Biochemist: The target is an endonuclease from Flavobacterium.

Target sequence: MNHFVYILYSPTKDTYYIGETSDLENRLHWHNSGEFKSAYSKITNDWTVFFSFECQDIIQARKIEKHIKSMKSKIYLQNLSKHPEMSKKLIDRHP

Starting minibinder: QENDILLTPKQFRMMLMAQYIALGGTEESFKKEDGAKVNDDDEEEEEESEENRISLAEARENLRYMRPYIRSLLAQQ

Co-folded model of the target and the binder:
Amino acid sequence: MNHFVYILYSPTKDTYYIGETSDLENRLHWHNSGEFKSAYSKITNDWTVFFSFECQDIIQARKIEKHIKSMKSKIYLQNLSKHPEMSKKLIDRHP
Amino acid sequence: QENDILLTPKQFRMMLMAQYIALGGTEESFKKEDGAKVNDDDEEEEEESEENRISLAEARENLRYMRPYIRSLLAQQ
Repeated sequence: MNHFVYILYSPTKDTYYIGETSDLENRLHWHNSGEFKSAYSKITNDWTVFFSFECQDIIQARKIEKHIKSMKSKIYLQNLSKHPEMSKKLIDRHP
Repeated sequence: QENDILLTPKQFRMMLMAQYIALGGTEESFKKEDGAKVNDDDEEEEEESEENRISLAEARENLRYMRPYIRSLLAQQ
């Protein structure tokens, strides 16, 4: 079963959402529908996929999600999207 | 094995800021440029978690990848 870490970006709010899912396309629709209970995802309806990558399982995806959220750095997020070596290292470090 | 000095996310961000300043930036512009608003409204405490730490070797490798980006960012000012 494939699992993904994803990063969404809202241009209107200049804000990021980091999560994990087994179905990225469906999850993006949910974020933009306004139907989520999470107050954070309801702040806007213009979420776009900034970056995503496949993980081995949900346990790994959740560990990596927490790590990326903890960095709280635009420069880190930008470079994570540009350098596959960085996401590969995250996968290798969280077996 | 790898270098085993582990850094918290805060310590990594301090290294990133130091690099940004060394390349010609300021602390004020770094905070404005690098601060990310992220979804942490349903997170209580995540600091000090082993999953959130990064080795010094990995941090240095990440900063190496980030250096050209930082130079480009500062050149656009």

Structural biologist: Every structure and binding outcome here is a prediction from modelling, with nothing measured.

Biochemist: Say we change the binder's valine 38 to isoleucine. Gain, loss, or no real change?

Structural biologist: No real change is predicted. Either side chain in this loop rests against the target's Ile18 and Lys72, so the extra carbon finds no new partner. The starting design remains the incumbent, our best so far.

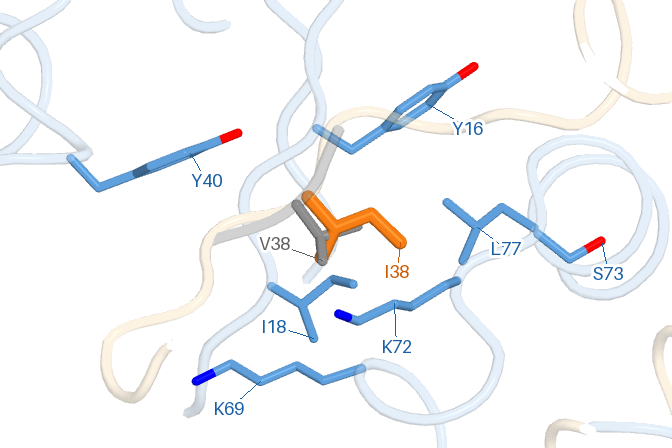
Valine 38 to isoleucine near the target's Ile18 and Lys72, with the old side chain gray, the new one orange and target residues blue. The close-ups each come from a single predicted structure, whose polar contacts are dashed; some don't hold up in repeat predictions, and the text doesn't count them.

Biochemist: Gain, loss or no change from aspartate 40 to glutamate?

Structural biologist: No change in predicted binding. The loop aspartate forms a salt bridge with the target's Lys72, while the longer glutamate holds no lasting contact. That bridge appears dispensable, and the incumbent stays.

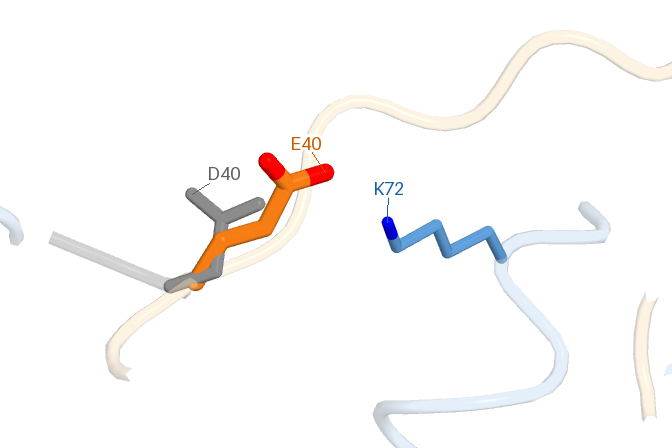
Aspartate 40 to glutamate, with the target's Lys72.

Biochemist: Does lysine 37 to glutamate, together with methionine 66 to threonine, strengthen binding?

Structural biologist: No, modelled binding weakens, so both are dropped. In the loop, Glu37 keeps the backbone pairing with the target's Tyr16 and adds a hydrogen bond to Thr15. In helix 4, Met66 lies against the target's Ile75, Tyr76 and Asn79, but the shorter threonine misses Tyr76. Lost packing is a plausible cause, though the charge reversal could also contribute.

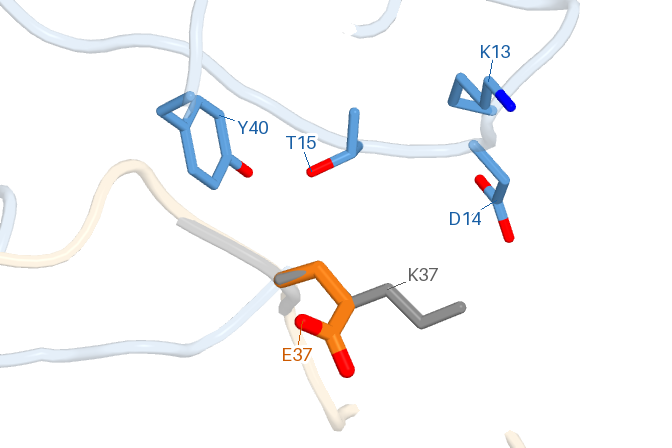
Lysine 37 to glutamate, with the target's Lys13, Asp14, Thr15 and Tyr40.

Biochemist: Is it true that aspartate 34 to glycine would leave binding unaffected?

Structural biologist: No, binding is expected to drop. From helix 2, Asp34 touches the target's Ser73 and Ile75 and hydrogen-bonds to Ser73 and the backbone of Lys74 and Ile75. Glycine keeps only the backbone-to-backbone bond with Lys74. The side chain seems to anchor the start of that target helix, and we keep it.

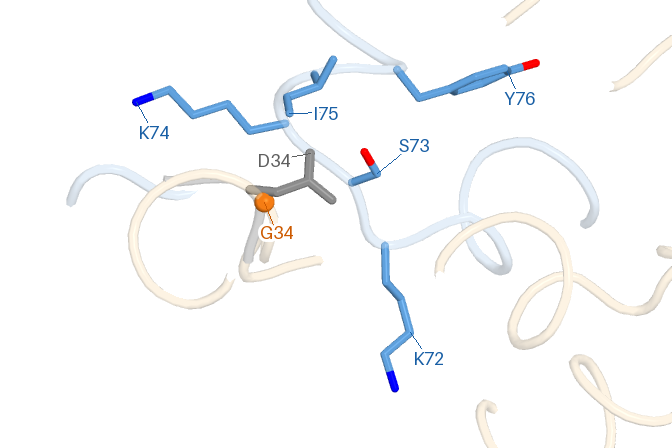
Aspartate 34 to glycine, with the target's Ser73, Lys74 and Ile75.

Biochemist: How would you describe the impact of alanine 36 to valine?

Structural biologist: Positive, the prediction says, and this mutant becomes the incumbent. The loop alanine touches the target's Tyr16, Lys72 and Ser73. Valine keeps those neighbours and also reaches Lys74, although a backbone hydrogen bond to Lys72 goes. A compact, branched hydrophobe probably fills this niche better.

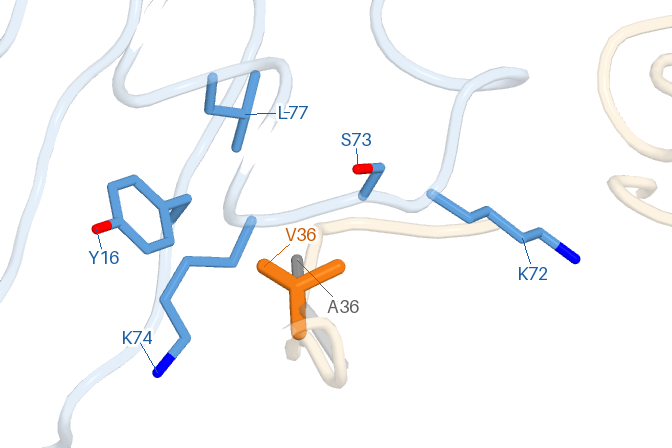
Alanine 36 to valine, among the target's Tyr16, Lys72, Ser73 and Lys74.

Biochemist: What's the outcome of isoleucine 70 to phenylalanine?

Structural biologist: A large reduction in predicted binding, so isoleucine stays. Ile70, in helix 4, only grazes the target's Ile75, and phenylalanine makes fuller contact. Yet on the same helix, Glu58 loses the target's Lys89 and Tyr65 its backbone bond to His83, while other contacts form. The ring may shift how the helix sits.

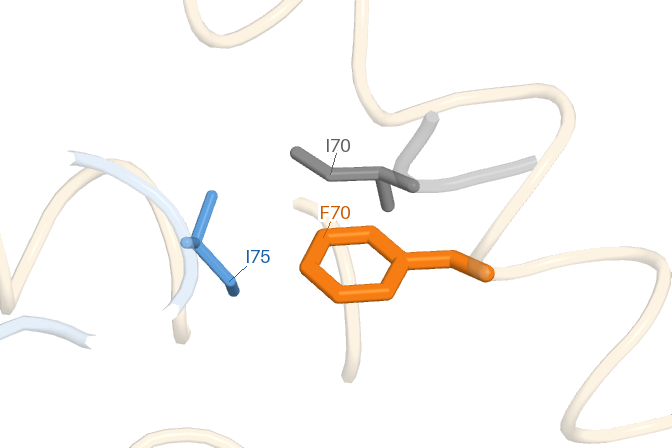
Isoleucine 70 to phenylalanine, beside the target's Ile75.

Biochemist: Say we put in valine 36 to arginine and glutamate 44 to lysine. Gain, loss, or no real change?

Structural biologist: A predicted loss, and neither is kept. Arginine gives up all of valine's packing, and the binder's Asn-sized anchor at position 34, the aspartate, loses its backbone pairing with the target's Lys74. In helix 3, Lys44 loses glutamate's faint contact with the target's Lys72. Both add positive charge near target lysines, so either could be responsible.

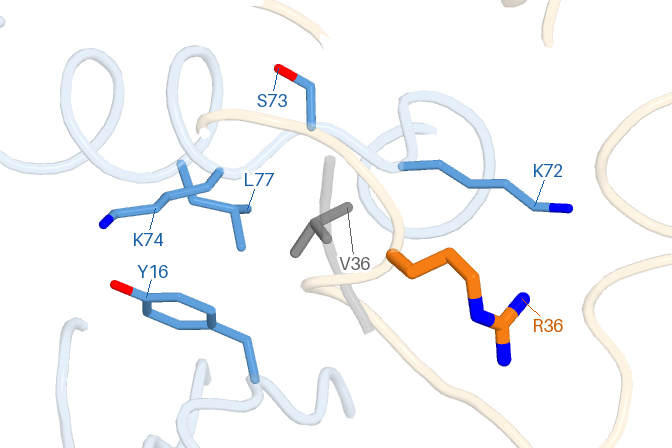
Valine 36 to arginine, with the target's Tyr16, Lys72, Ser73 and Lys74.

Biochemist: Gain, loss or no change from valine 38 to isoleucine, now that Val36 is present?

Structural biologist: No change, by the model. Isoleucine keeps the target's Ile18, reaches Lys69 and makes a backbone hydrogen bond to Tyr40, while the binder's Lys37 loses one to Thr15. Either branched hydrophobe seems to serve, and Val38 remains.

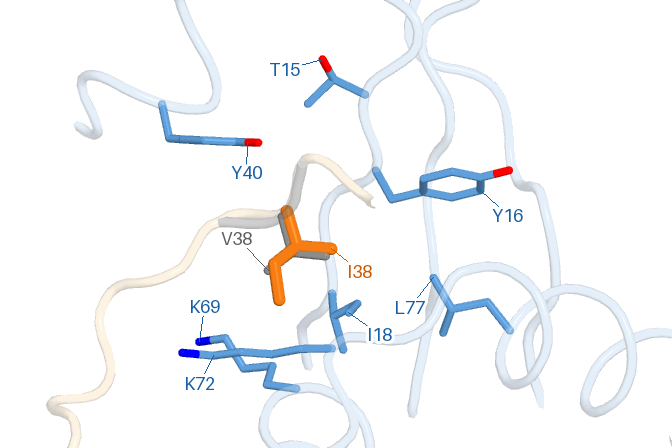
Valine 38 to isoleucine, with the target's Ile18, Tyr40 and Lys69.

Biochemist: Does glutamate 44 to aspartate, plus glutamate 58 to glutamine, give stronger binding than the incumbent's?

Structural biologist: No, predicted binding about matches it, so we keep neither. Either acid at 44 just brushes the target's Lys72. In helix 4, neutral Gln58 still touches the target's Lys89 but loses the salt bridge to Arg93, apparently at little cost.

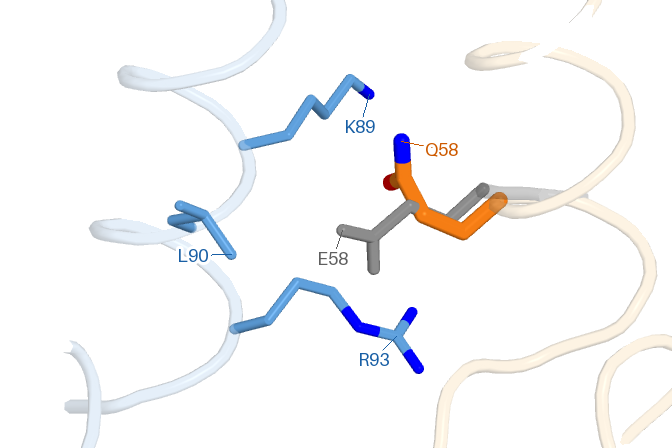
Glutamate 58 to glutamine, with the target's Lys89, Leu90 and Arg93.

Biochemist: Is it true that glutamate 43 to lysine would leave binding unaffected?

Structural biologist: Yes, essentially unaffected in the prediction, and the incumbent stands. This helix 3 glutamate hardly meets the target's Lys72, and lysine finds no stable partner. The binder's Asp40 picks up a salt bridge to that same target lysine. Position 43 looks peripheral.

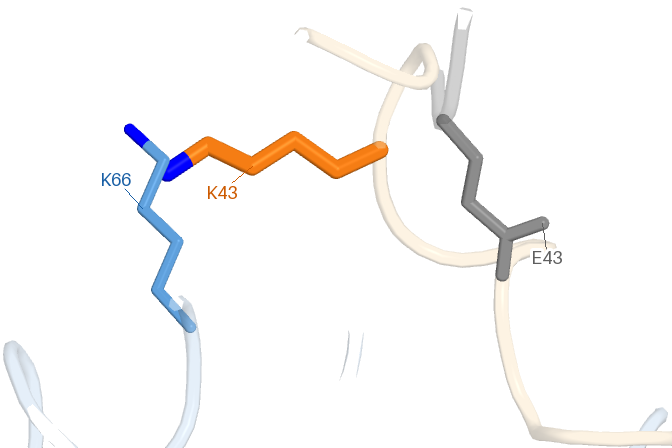
Glutamate 43 to lysine near the target's Lys66, with the old binder laid onto the new pose.

Biochemist: How would you describe the impact of asparagine 39 to tryptophan with isoleucine 54 to glutamate?

Structural biologist: Strongly negative, as modelled, so both are discarded. Asn39 fits along a target strand, touching Tyr17 and Ile18 and hydrogen-bonding to the backbone of Tyr16 and Ile18. Tryptophan trades all that for contact with the target's Tyr40. At loop position 54, packing against the target's His67 becomes a hydrogen bond. I suspect the lost strand contacts, but the substitutions aren't separated.

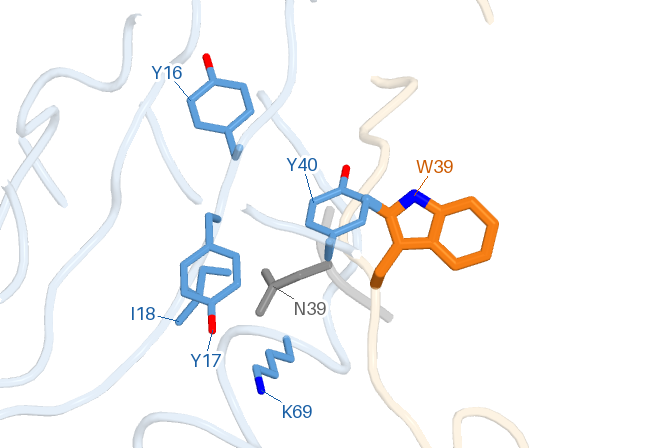
Asparagine 39 to tryptophan, with the target's Tyr16, Tyr17, Ile18 and Tyr40.

Biochemist: What's the outcome of glutamate 47 to leucine and tyrosine 69 to phenylalanine?

Structural biologist: No meaningful shift is predicted, and neither carries forward. Leu47, in helix 3, settles against the target's Ser70, which glutamate only skims. In helix 4, Phe69 keeps tyrosine's contacts with the target's Ile75, Gln78, Asn79 and Lys82, suggesting that the ring matters more than the hydroxyl.

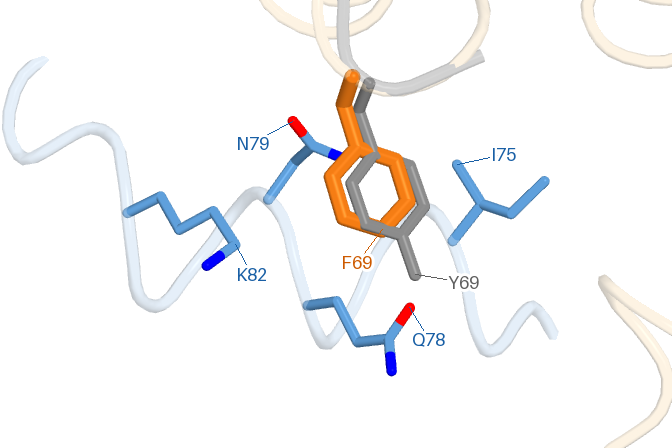
Tyrosine 69 to phenylalanine, against the target's Ile75, Gln78, Asn79 and Lys82.

Biochemist: Say we introduce valine 36 to glutamine and arginine 53 to aspartate. Gain, loss, or no real change?

Structural biologist: A large predicted loss, so the incumbent holds. Gln36 retains the target's Lys72 but loses Tyr16, Ser73 and Lys74. Loop residue 53 keeps its backbone hydrogen bond to the target's Arg93. As with arginine, a long polar side chain seems ill-suited to position 36, though the charge reversal at 53 may share the blame.

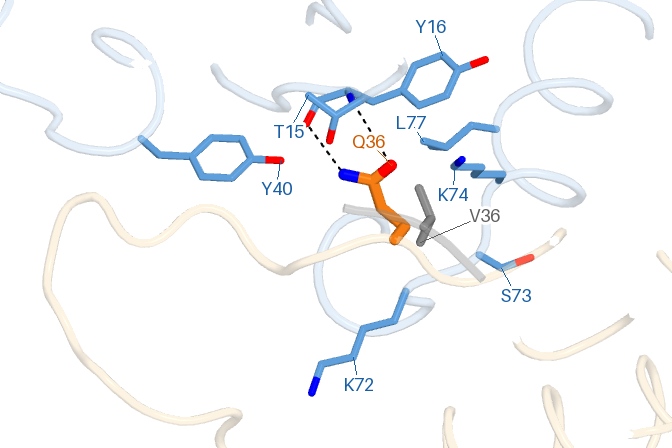
Valine 36 to glutamine, with the target's Tyr16, Lys72, Ser73 and Lys74.

Biochemist: Gain, loss or no change from proline 9 to glutamate plus glutamate 47 to lysine?

Structural biologist: A large loss in computed binding, and neither is retained. In helix 1, Pro9 sits on the target's Ser70 and Met71, while glutamate touches only Ser70. Nearby, the binder's Arg13 trades its bonds to the backbone of those residues for one to Lys72. Lys47 has no lasting contact. Helix 1 may be unseated, although the added lysine could also hurt.

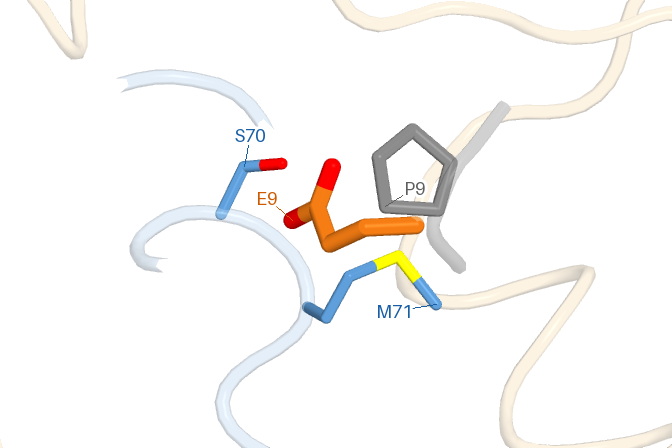
Proline 9 to glutamate, with the target's Ser70 and Met71.

Biochemist: Does arginine 13 to isoleucine, with isoleucine 70 to tryptophan, strengthen binding?

Structural biologist: No, predicted binding weakens, so both are set aside. Arg13 hydrogen-bonds to the backbone of the target's Ser70 and Met71, where a helix ends. An isoleucine side chain cannot do that and only touches Ser73. Trp70 meets the target's Ile75, as phenylalanine does. Either substitution could cost binding, but the contacts don't explain why this pair suffers less than phenylalanine alone.

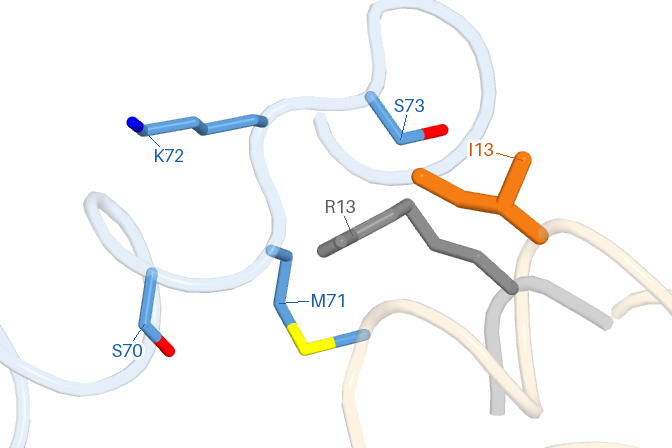
Arginine 13 to isoleucine, with the target's Ser70, Met71, Lys72 and Ser73.

Biochemist: Is it true that aspartate 34 to asparagine and isoleucine 54 to methionine would leave binding unaffected?

Structural biologist: No, binding is predicted to rise, and this mutant becomes the incumbent. Asn34 keeps aspartate's contacts with the target's Ser73, Lys74 and Ile75, so that anchor apparently needs no charge. Met54 lies against the target's His67, as isoleucine does. Nearby, the binder's Glu51 gains backbone bonds to the target's His67 and His94, and Glu46 reaches Ser70. Flexible methionine may help that loop settle, but neither substitution can be credited alone.

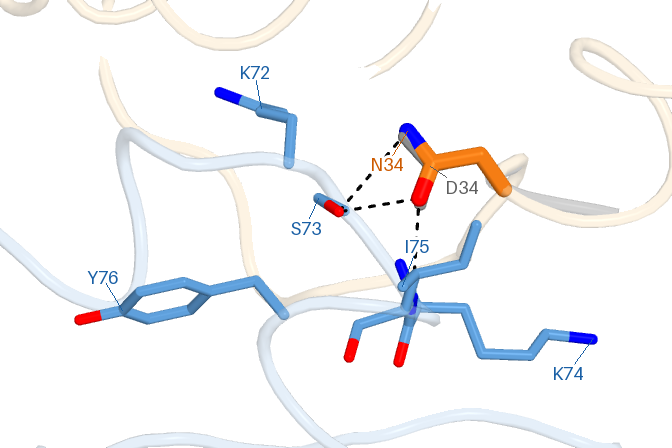
Aspartate 34 to asparagine, with the target's Ser73, Lys74 and Ile75.

Biochemist: Which design is best overall?

Structural biologist: That mutant, carrying Asn34, Val36 and Met54. It is predicted to bind far better than the start, with a confidently modelled interface.

Final sequence: QENDILLTPKQFRMMLMAQYIALGGTEESFKKENGVKVNDDDEEEEEESEENRMSLAEARENLRYMRPYIRSLLAQQ

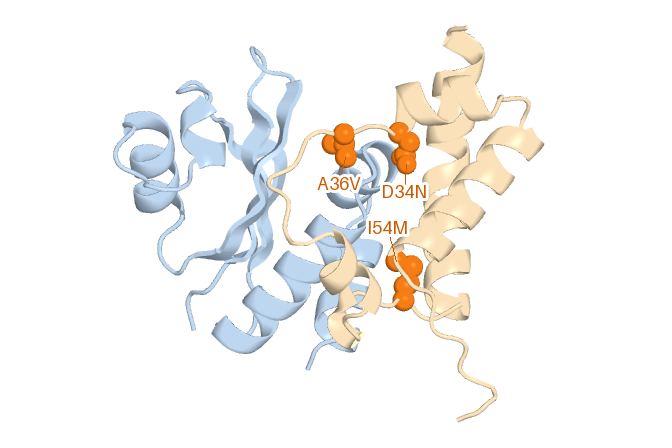
The final complex, with the target pale blue, the binder pale orange and side chains that differ from the start as orange spheres.

Biochemist: So what does this target want from a binder?

Structural biologist: The predictions favor a close fit around the target's Ser70 to Tyr76. On the binder, that means a short hydrogen-bonding side chain at 34, a compact hydrophobe at 36, and probably Pro9 and Arg13. Along the target's strand from Thr15 to Ile18, they favor backbone pairing at binder position 37, valine or isoleucine at 38, and Asn39. Methionine at 54 suits the target's His67, while Met66 and an aromatic ring at 69 cover the area around the target's Ile75.

The binder's salt bridges from 40 and 58 look optional, and position 43 tolerates either charge. The predictions argue against glycine at 34 and large rings at 70. With less certainty, because these substitutions come in pairs, they also disfavor long polar side chains at 36, tryptophan at 39, threonine at 66 and glutamate at 9 or 54.